Side-chain replacements in a minibinder against bacterial trigger factor

The target is bacterial trigger factor, represented by a sequence that may be a single domain of the protein: MQIIDEEVKKTLEIFKVLELKPAQTKEHVEKLKNVLLMDMVAEAFAEKGQMVENASFTQDDIEDFLTDNYDEAEIAEILSRVSRDVVVEYFSKTLKGASDDVIERVNAILTSKFE

The site is a broad, mostly helical surface that mixes nonpolar patches with charged residues and includes a loop near the middle of the chain.

The starting design is a helical minibinder of 90 residues: ELSEEELAEEFKLDDSSFEFLEEYFQDLLDDPDVSEESKERTRRRISVYNVFKRDFESGDNKYKKVLNIFRDQLEPFAEISKIIDYLENN

Folding the sequences together gives this model.
């Protein structure tokens, strides 16, 4: 939980560095949420040595797998790592072509610890 | 605290969501600077994407249950939109 809150704080700080308009910020938030959802499921399967097999799996099968193999605390631990990885990945891809100063400031935020 | 319906609306997937995700994942696969390990991770995400897209195209939108499993992890990101709206108005 608190690690997820940390990634939200990092995201907000990055938006300040980028001086984004509200519409641009909302667009990034939507994209981050989309990536996070896909990655959370994929990594929860991978942690058990499994892969979602798109030809045979439904979302009910995904729900059943997750509820059968994880309790709430185990889910939270995996997803705190996933959220950190997604935020780093997303902004690393999104900021290609930004000025060196912006990239350096964002990288400092991405590697920092917010407590 | 978001209800199940509010969480599903906040993380609503639409045509633009799937278009973005396809482009985002494909860009990672095509990038020579991305490690093979990261590309393998991306292929796993694409498999998940295909399940969600198939359900979306059929009109059988069951992702609410998956969202609810991740509720506590997703709520902070859902709250970012409210923070942005507050800052815009103040």

Binder helix 2 lies against target Val35, Met38, Glu89 and Lys93. Helix 3 runs from target Asp39 and Glu43 to the loop spanning Met51 to Thr58, and helix 4 extends from target Gln59 past Met40 and Val8 to Lys26. All structures and outcomes are computed rather than measured, with each effect judged by comparing predicted interfaces. Every replacement is made in the binder, on the best design so far.

In trial 1, Lys65Arg in helix 4 leaves predicted binding to the target about as it is. Like the lysine, the arginine forms salt bridges with target Asp60 and Glu63 and rests against Glu63. Either long, positive side chain appears to suit this acidic patch, and the starting design is retained.

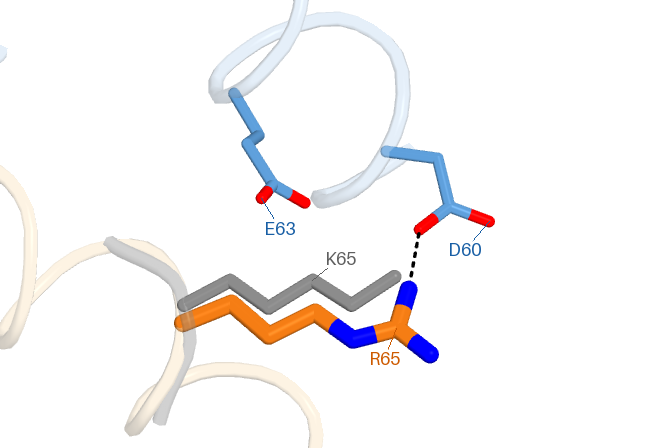
Lys65Arg beside target Asp60 and Glu63, with the old side chain in gray, the new one in orange and target residues in blue. The close-ups each come from a single predicted structure, whose polar contacts are dashed; a bond that most other predictions lack is treated as absent in the text.

Trial 2 combines Arg45Phe, Phe52Leu and Arg54Gln in helix 3 with Ile83Gln in helix 4. Due to these replacements, the modelled interaction is severely undermined. Phe45 touches target Ala42 but cannot form the arginine's salt bridges with target Asp39 and Glu89. Leu52 keeps target Met38 while losing Leu37 and Gln59, Gln54 gives up hydrogen bonds to the target loop's backbone, and Gln83 only grazes target Leu12. Removing a positive charge from between acidic residues is a plausible cost, though its share is not isolated. The set is discarded.

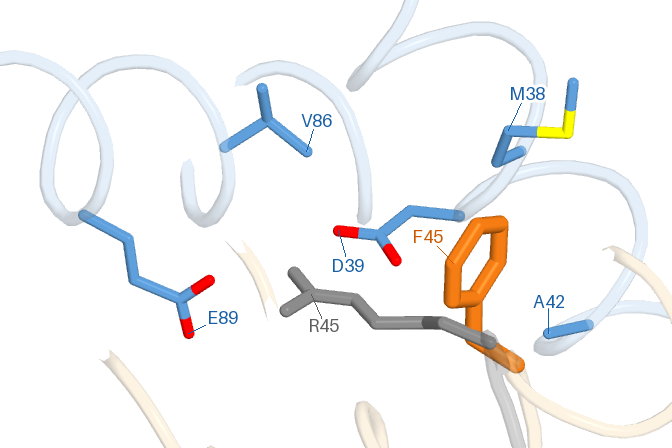
Arg45Phe with target Met38, Asp39, Ala42, Val86 and Glu89.

For Phe25Leu in trial 3, the model indicates an interface of about the same strength. The phenylalanine in helix 2 lies against target Met38, whereas the smaller leucine has no steady partner. Binder Leu21, Val48 and Phe52 still cover that methionine, which may make the ring dispensable. The replacement is not kept.

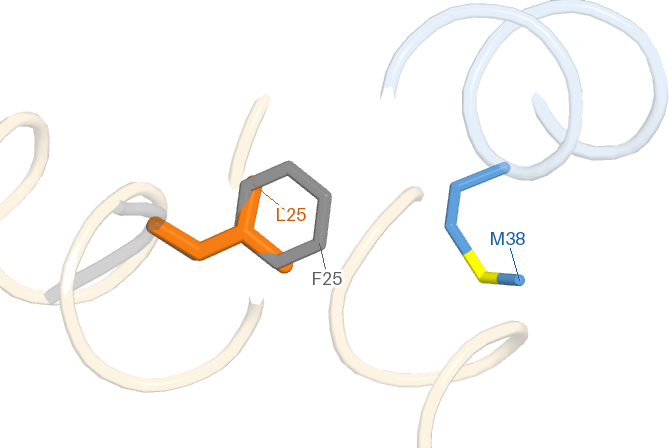
Phe25Leu with target Met38.

Trial 4 makes Ser47Ile in helix 3; relative to the best design so far, predicted binding is essentially unchanged. The serine skims target Met51, Val52 and Asn54, and the isoleucine settles against Val52. This added nonpolar contact seems too minor to matter, and Ser47 stays.

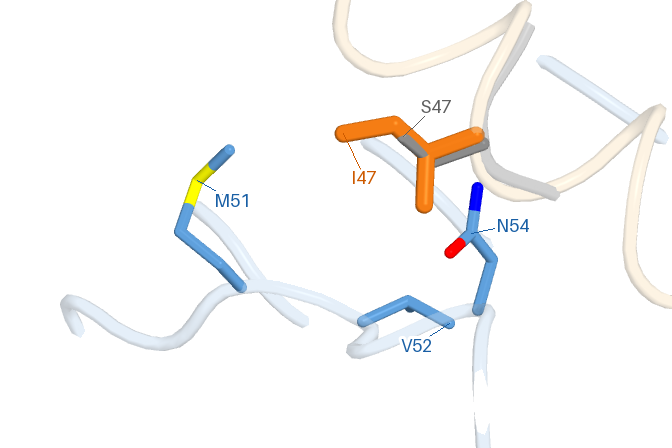
Ser47Ile with target Met51, Val52 and Asn54.

In the Ile83Val variant of trial 5, predicted recognition of the target is intact. Neither side chain makes a steady target contact from this position in helix 4, so trimming a carbon probably removes little. The starting design remains the best so far.

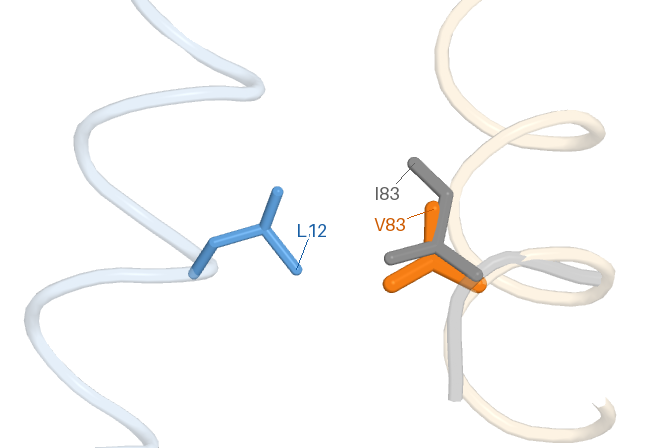
Ile83Val with target Leu12.

In trial 6, the binder bearing Phe20Gly, Val48Pro, Phe70His and Ala78Gly is expected to hold the target far less well than the best design so far. Gly20 loses the ring's packing against target Lys31 and Val35. Pro48 keeps target Val41 and Val52 but loses Met38 and Ala42, while the more polar His70 keeps target Met40, Leu66 and Ile75 but loses Val41 and Leu79. Position 78 hardly reaches target Lys33 in either form. Glycine and proline also tend to destabilize helices, so the damage may reflect both lost packing and a less stable fold. None is carried forward.

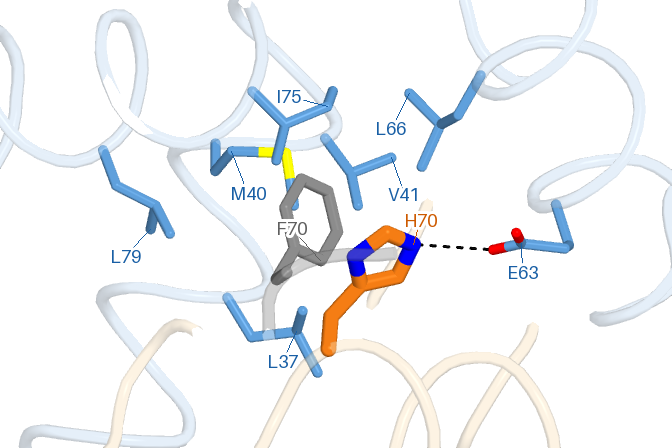
Phe70His with target Met40, Val41, Leu66, Ile75 and Leu79.

In trial 7, Arg54Glu in helix 3 leaves computed binding much as it is. The arginine donates hydrogen bonds to the backbone of target Asn54 and Phe57, which glutamate cannot do. New packing of binder Val51 and Lys62 against target Gln59 may compensate. Arg54 stays, although the result suggests that losing its bonds does not alone explain trial 2.

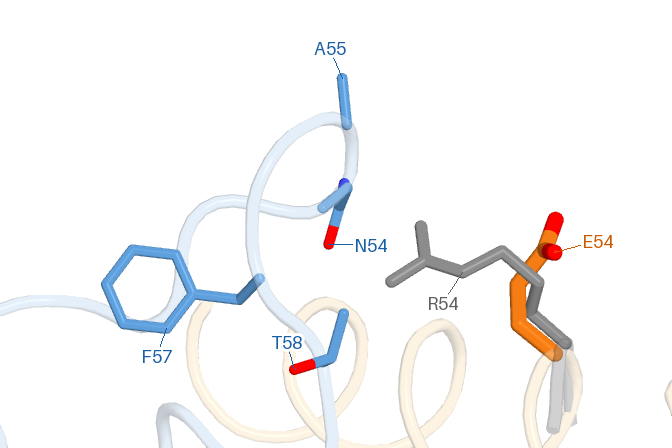
Arg54Glu with target Asn54, Ala55, Phe57 and Thr58.

Trial 8 brings together Ser17Tyr, Val51His, Gln73Val and Ile83Thr. Owing to these replacements, the predicted interaction is weakened. Tyr17 in helix 2 exchanges a glancing contact with target Asn34 for packing against Glu30. His51 in helix 3 gains target Val52 and a backbone hydrogen bond to Phe57, but loses Asn54 and Thr58. Val73 trades target Ala76 for Leu36, and Thr83 remains without a partner. The larger, polar histidine may fit the target loop less well than valine, but the effects cannot be separated. The set is dropped.

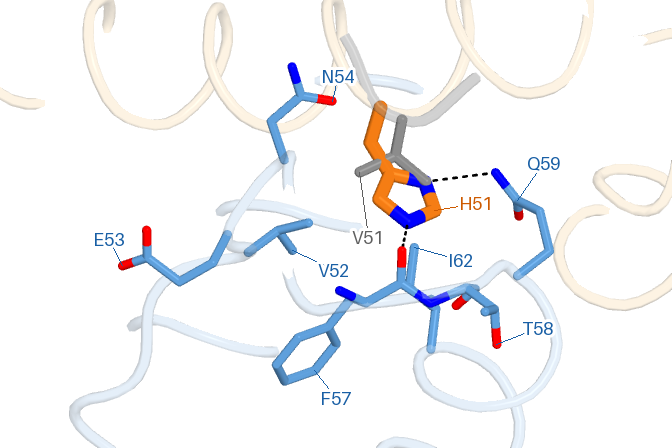
Val51His with target Val52, Asn54, Phe57, Thr58 and Ile62.

For Phe77Trp in trial 9, the model predicts a stronger interface. The phenylalanine in helix 4 contacts target Val8, Lys33, Leu36 and Val87. Tryptophan leaves Lys33, keeps the nonpolar partners and also reaches target Glu7 and Thr11, while neighbouring binder Pro76 gains target Asp5. The broader indole ring probably fills the space between these target helices more completely. This variant becomes the best design so far.

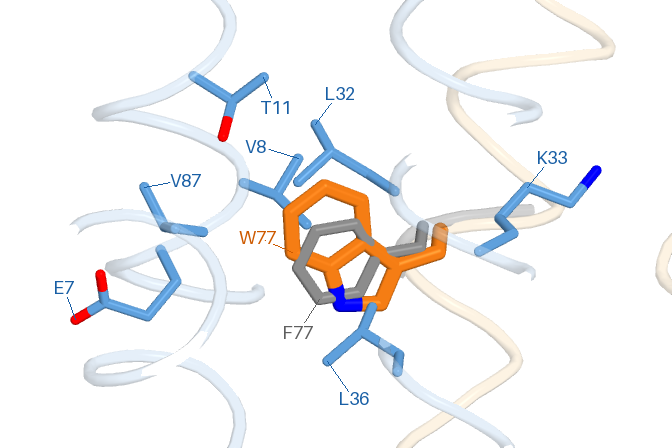
Phe77Trp with target Glu7, Val8, Thr11, Lys33, Leu36 and Val87.

Trial 10 makes Leu13His, Phe20Val, Asp27Gly and Arg43Gln; relative to the best design so far, predicted binding deteriorates. His13, in a binder loop, gains a hydrogen bond to target Asn34. In helix 2, however, Val20 keeps target Lys31 but no longer reaches Val35, and Gly27 has only a backbone hydrogen bond in place of a salt bridge with target Lys93. Gln43 loses a marginal contact with target Met51. The smaller helix 2 side chains are plausible but unproven causes, and the set is not kept.

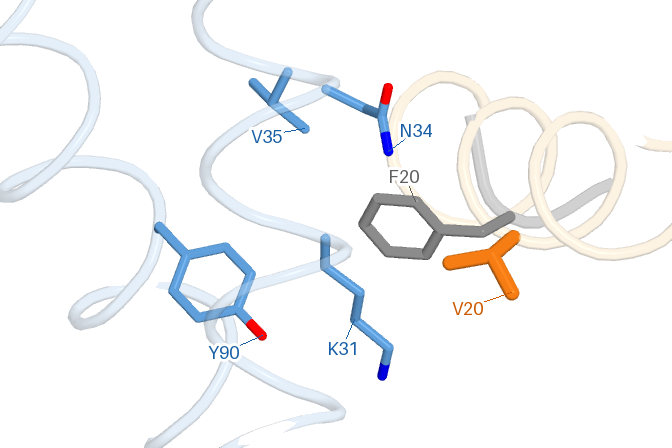
Phe20Val with target Lys31, Asn34, Val35 and Tyr90.

In the Lys65Arg variant of trial 11, now alongside Trp77, modelled recognition of the target is about the same. Here the lysine only rests against target Glu63, and arginine adds salt bridges with target Asp60 and Glu63. They bring no clear benefit, perhaps because water competes for such charged groups. Lys65 is retained.

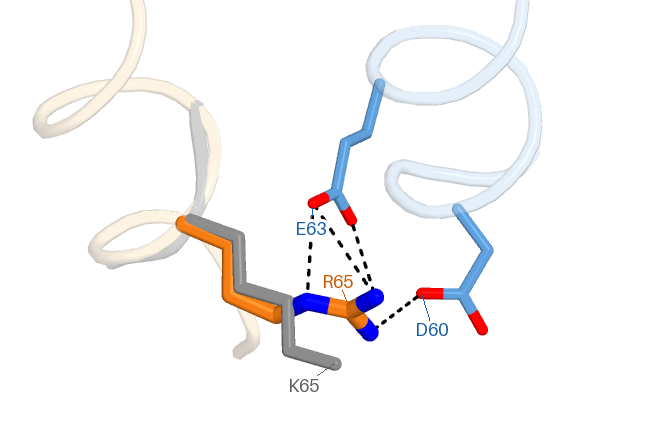
Lys65Arg with target Asp60 and Glu63.

In trial 12, the binder carrying Tyr24Gln, Asp27His, Arg43Tyr and Tyr63His is predicted to stick to the target less well than the best design so far. Tyr24 lies against target Val35, Glu89, Tyr90 and Lys93 and hydrogen-bonds to Glu89, whereas glutamine only brushes Glu89 and Lys93. His27 loses the salt bridge with target Lys93. Position 43 remains marginal, and His63 preserves the backbone hydrogen bond to target Gln59. The losses again point to helix 2, without distinguishing position 24 from 27. The set is discarded.

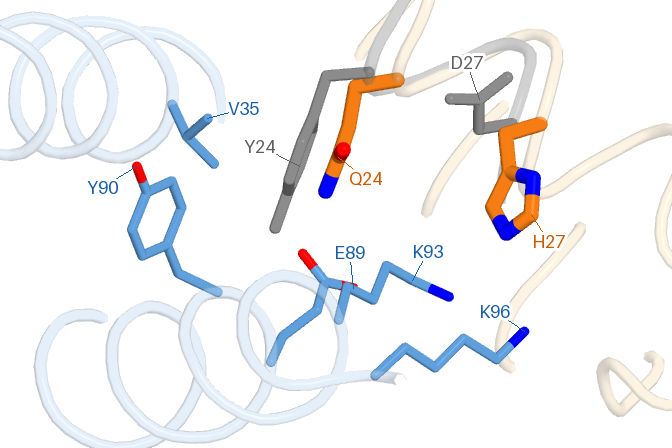
Tyr24Gln and Asp27His with target Val35, Glu89, Tyr90, Lys93 and Lys96.

In trial 13, Lys65Glu leaves predicted binding roughly where it is. Glutamate still rests against target Glu63, despite bringing like charges together. Since lysine, arginine and glutamate all fare alike, charge at this position appears to matter little. The replacement is not adopted.

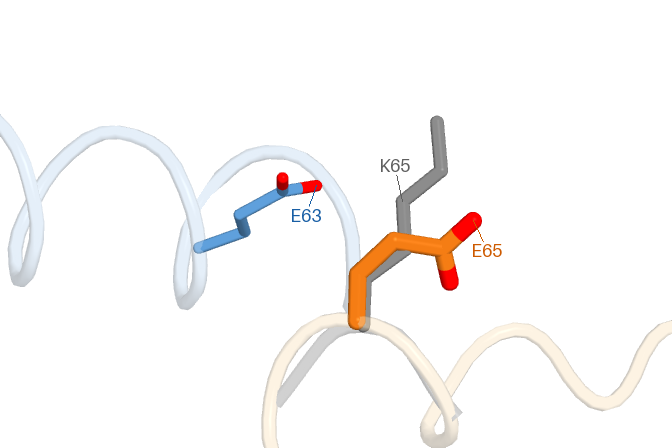
Lys65Glu with target Glu63.

With Arg43Phe in trial 14, the modelled interaction is undisturbed. Both side chains make only fleeting contact with target Met51. This helix 3 position seems too peripheral for either a charge or an aromatic ring to contribute, and Arg43 stays.

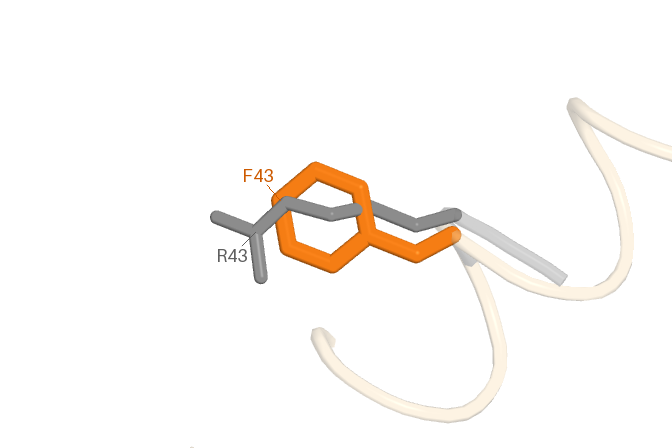
Arg43Phe, with no target residue near enough to be drawn.

Trial 15 combines Glu10Gln, Asn50Asp, Val66Ile and Ile80Leu, and the model indicates that together they strengthen the interface. Gln10 in helix 1 keeps a backbone hydrogen bond to target Lys33 and gives up the salt bridge with it, but also removes a negative charge from beside target Glu30. Asp50 in helix 3 adds a hydrogen bond to the existing contact with target Asn54. In helix 4, Val66 scarcely reaches the target, while the longer Ile66 sits against target Gln59, Ile62 and Glu63. Leu80 keeps the isoleucine's partners, target Val8, Leu12 and Val29. Reduced repulsion, the new bond and closer packing may each contribute. All four replacements are carried forward.

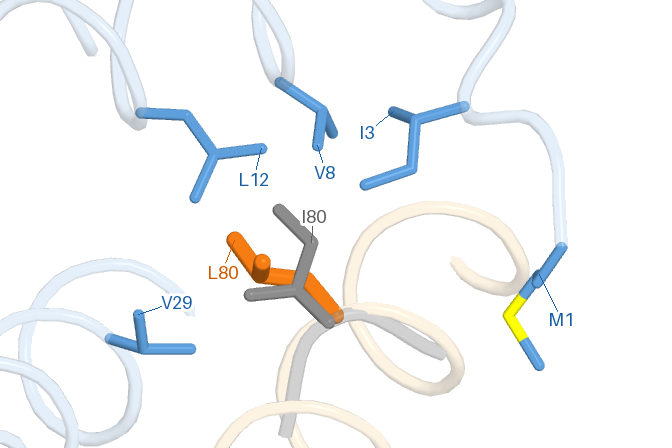
Ile80Leu with target Met1, Ile3, Val8, Leu12 and Val29.

Trial 16 makes Phe70Leu in helix 4; relative to the best design so far, computed binding persists almost unchanged. The phenylalanine sits among target Leu37, Met40, Val41, Leu66, Ile75 and Leu79, and leucine retains only Ile75. The contacts do not explain why so much lost packing is tolerated. Phe70 is retained.

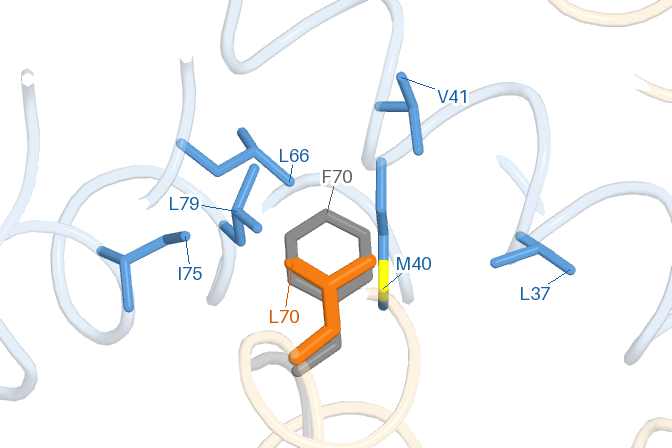
Phe70Leu with target Leu37, Met40, Val41, Leu66, Ile75 and Leu79.

In the Gln73Asn variant of trial 17, predicted recognition of the target is preserved. The shorter amide in helix 4 still touches target Ala76 and Leu79, and adds hydrogen bonds to the Ala76 backbone and to target Ser80. These may merely replace bonds to water, and Gln73 stays.

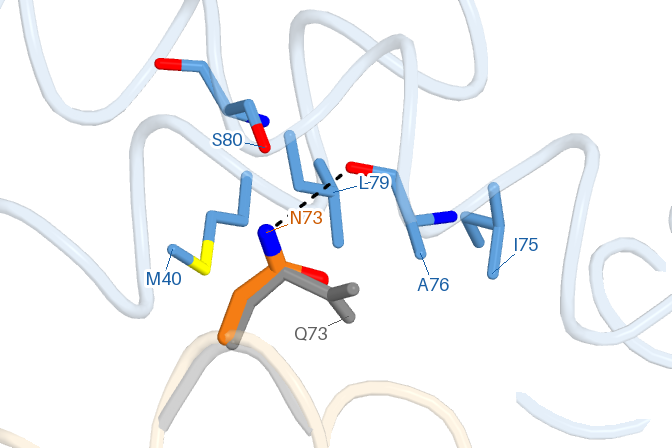
Gln73Asn with target Ala76, Leu79 and Ser80.

In trial 18, the binder bearing Gln73Val is expected to hold the target about as well as the best design so far. Valine keeps target Leu79 and exchanges Ala76 for Met40. The position apparently accepts both amides and a small nonpolar group, which makes this replacement a less likely cause of the decline in trial 8. It is not adopted.

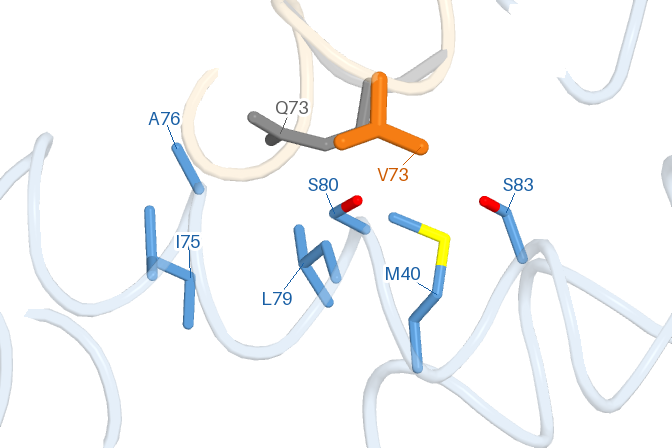
Gln73Val with target Met40, Ala76 and Leu79.

The best design overall carries Glu10Gln, Asn50Asp, Val66Ile, Phe77Trp and Ile80Leu. It is predicted to bind better than the starting design, and its interface is modelled with confidence.

Its sequence is: ELSEEELAEQFKLDDSSFEFLEEYFQDLLDDPDVSEESKERTRRRISVYDVFKRDFESGDNKYKKILNIFRDQLEPWAELSKIIDYLENN

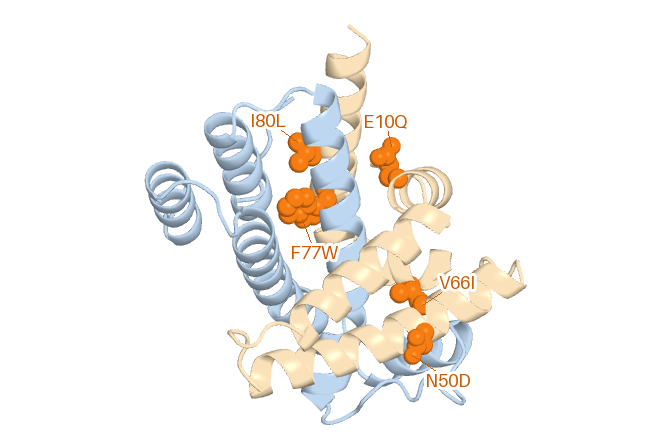
The final complex, with the target in pale blue, the binder in pale orange and side chains that differ from the start as orange spheres.

The predictions favor a binder that covers the target's nonpolar patches and pairs with the charges beside them. The clearest preference is tryptophan at binder position 77, against target Val8, Thr11, Leu36 and Val87. Favored as a group are a neutral Gln10 near target Glu30, a hydrogen-bonding Asp50 at target Asn54, and the aliphatic Ile66 and Leu80. Combined replacements suggest, less directly, keeping the aromatic Phe20 and Tyr24 over target Val35, the acidic Asp27 at target Lys93, and the basic Arg45 between target Asp39 and Glu89. The same holds for the binder's nonpolar Val48, Val51 and Phe52 along helix 3.

The predictions disfavor combinations that shrink the aromatic side chains at binder positions 20 and 24, remove the salt bridges at 27 and 45, or put glycine and proline into helices. Binder positions 25, 43, 47, 54, 65, 70, 73 and 83 tolerate the single replacements tried but gain nothing from them, so an extra salt bridge or hydrogen bond is not in itself a sign of stronger predicted binding.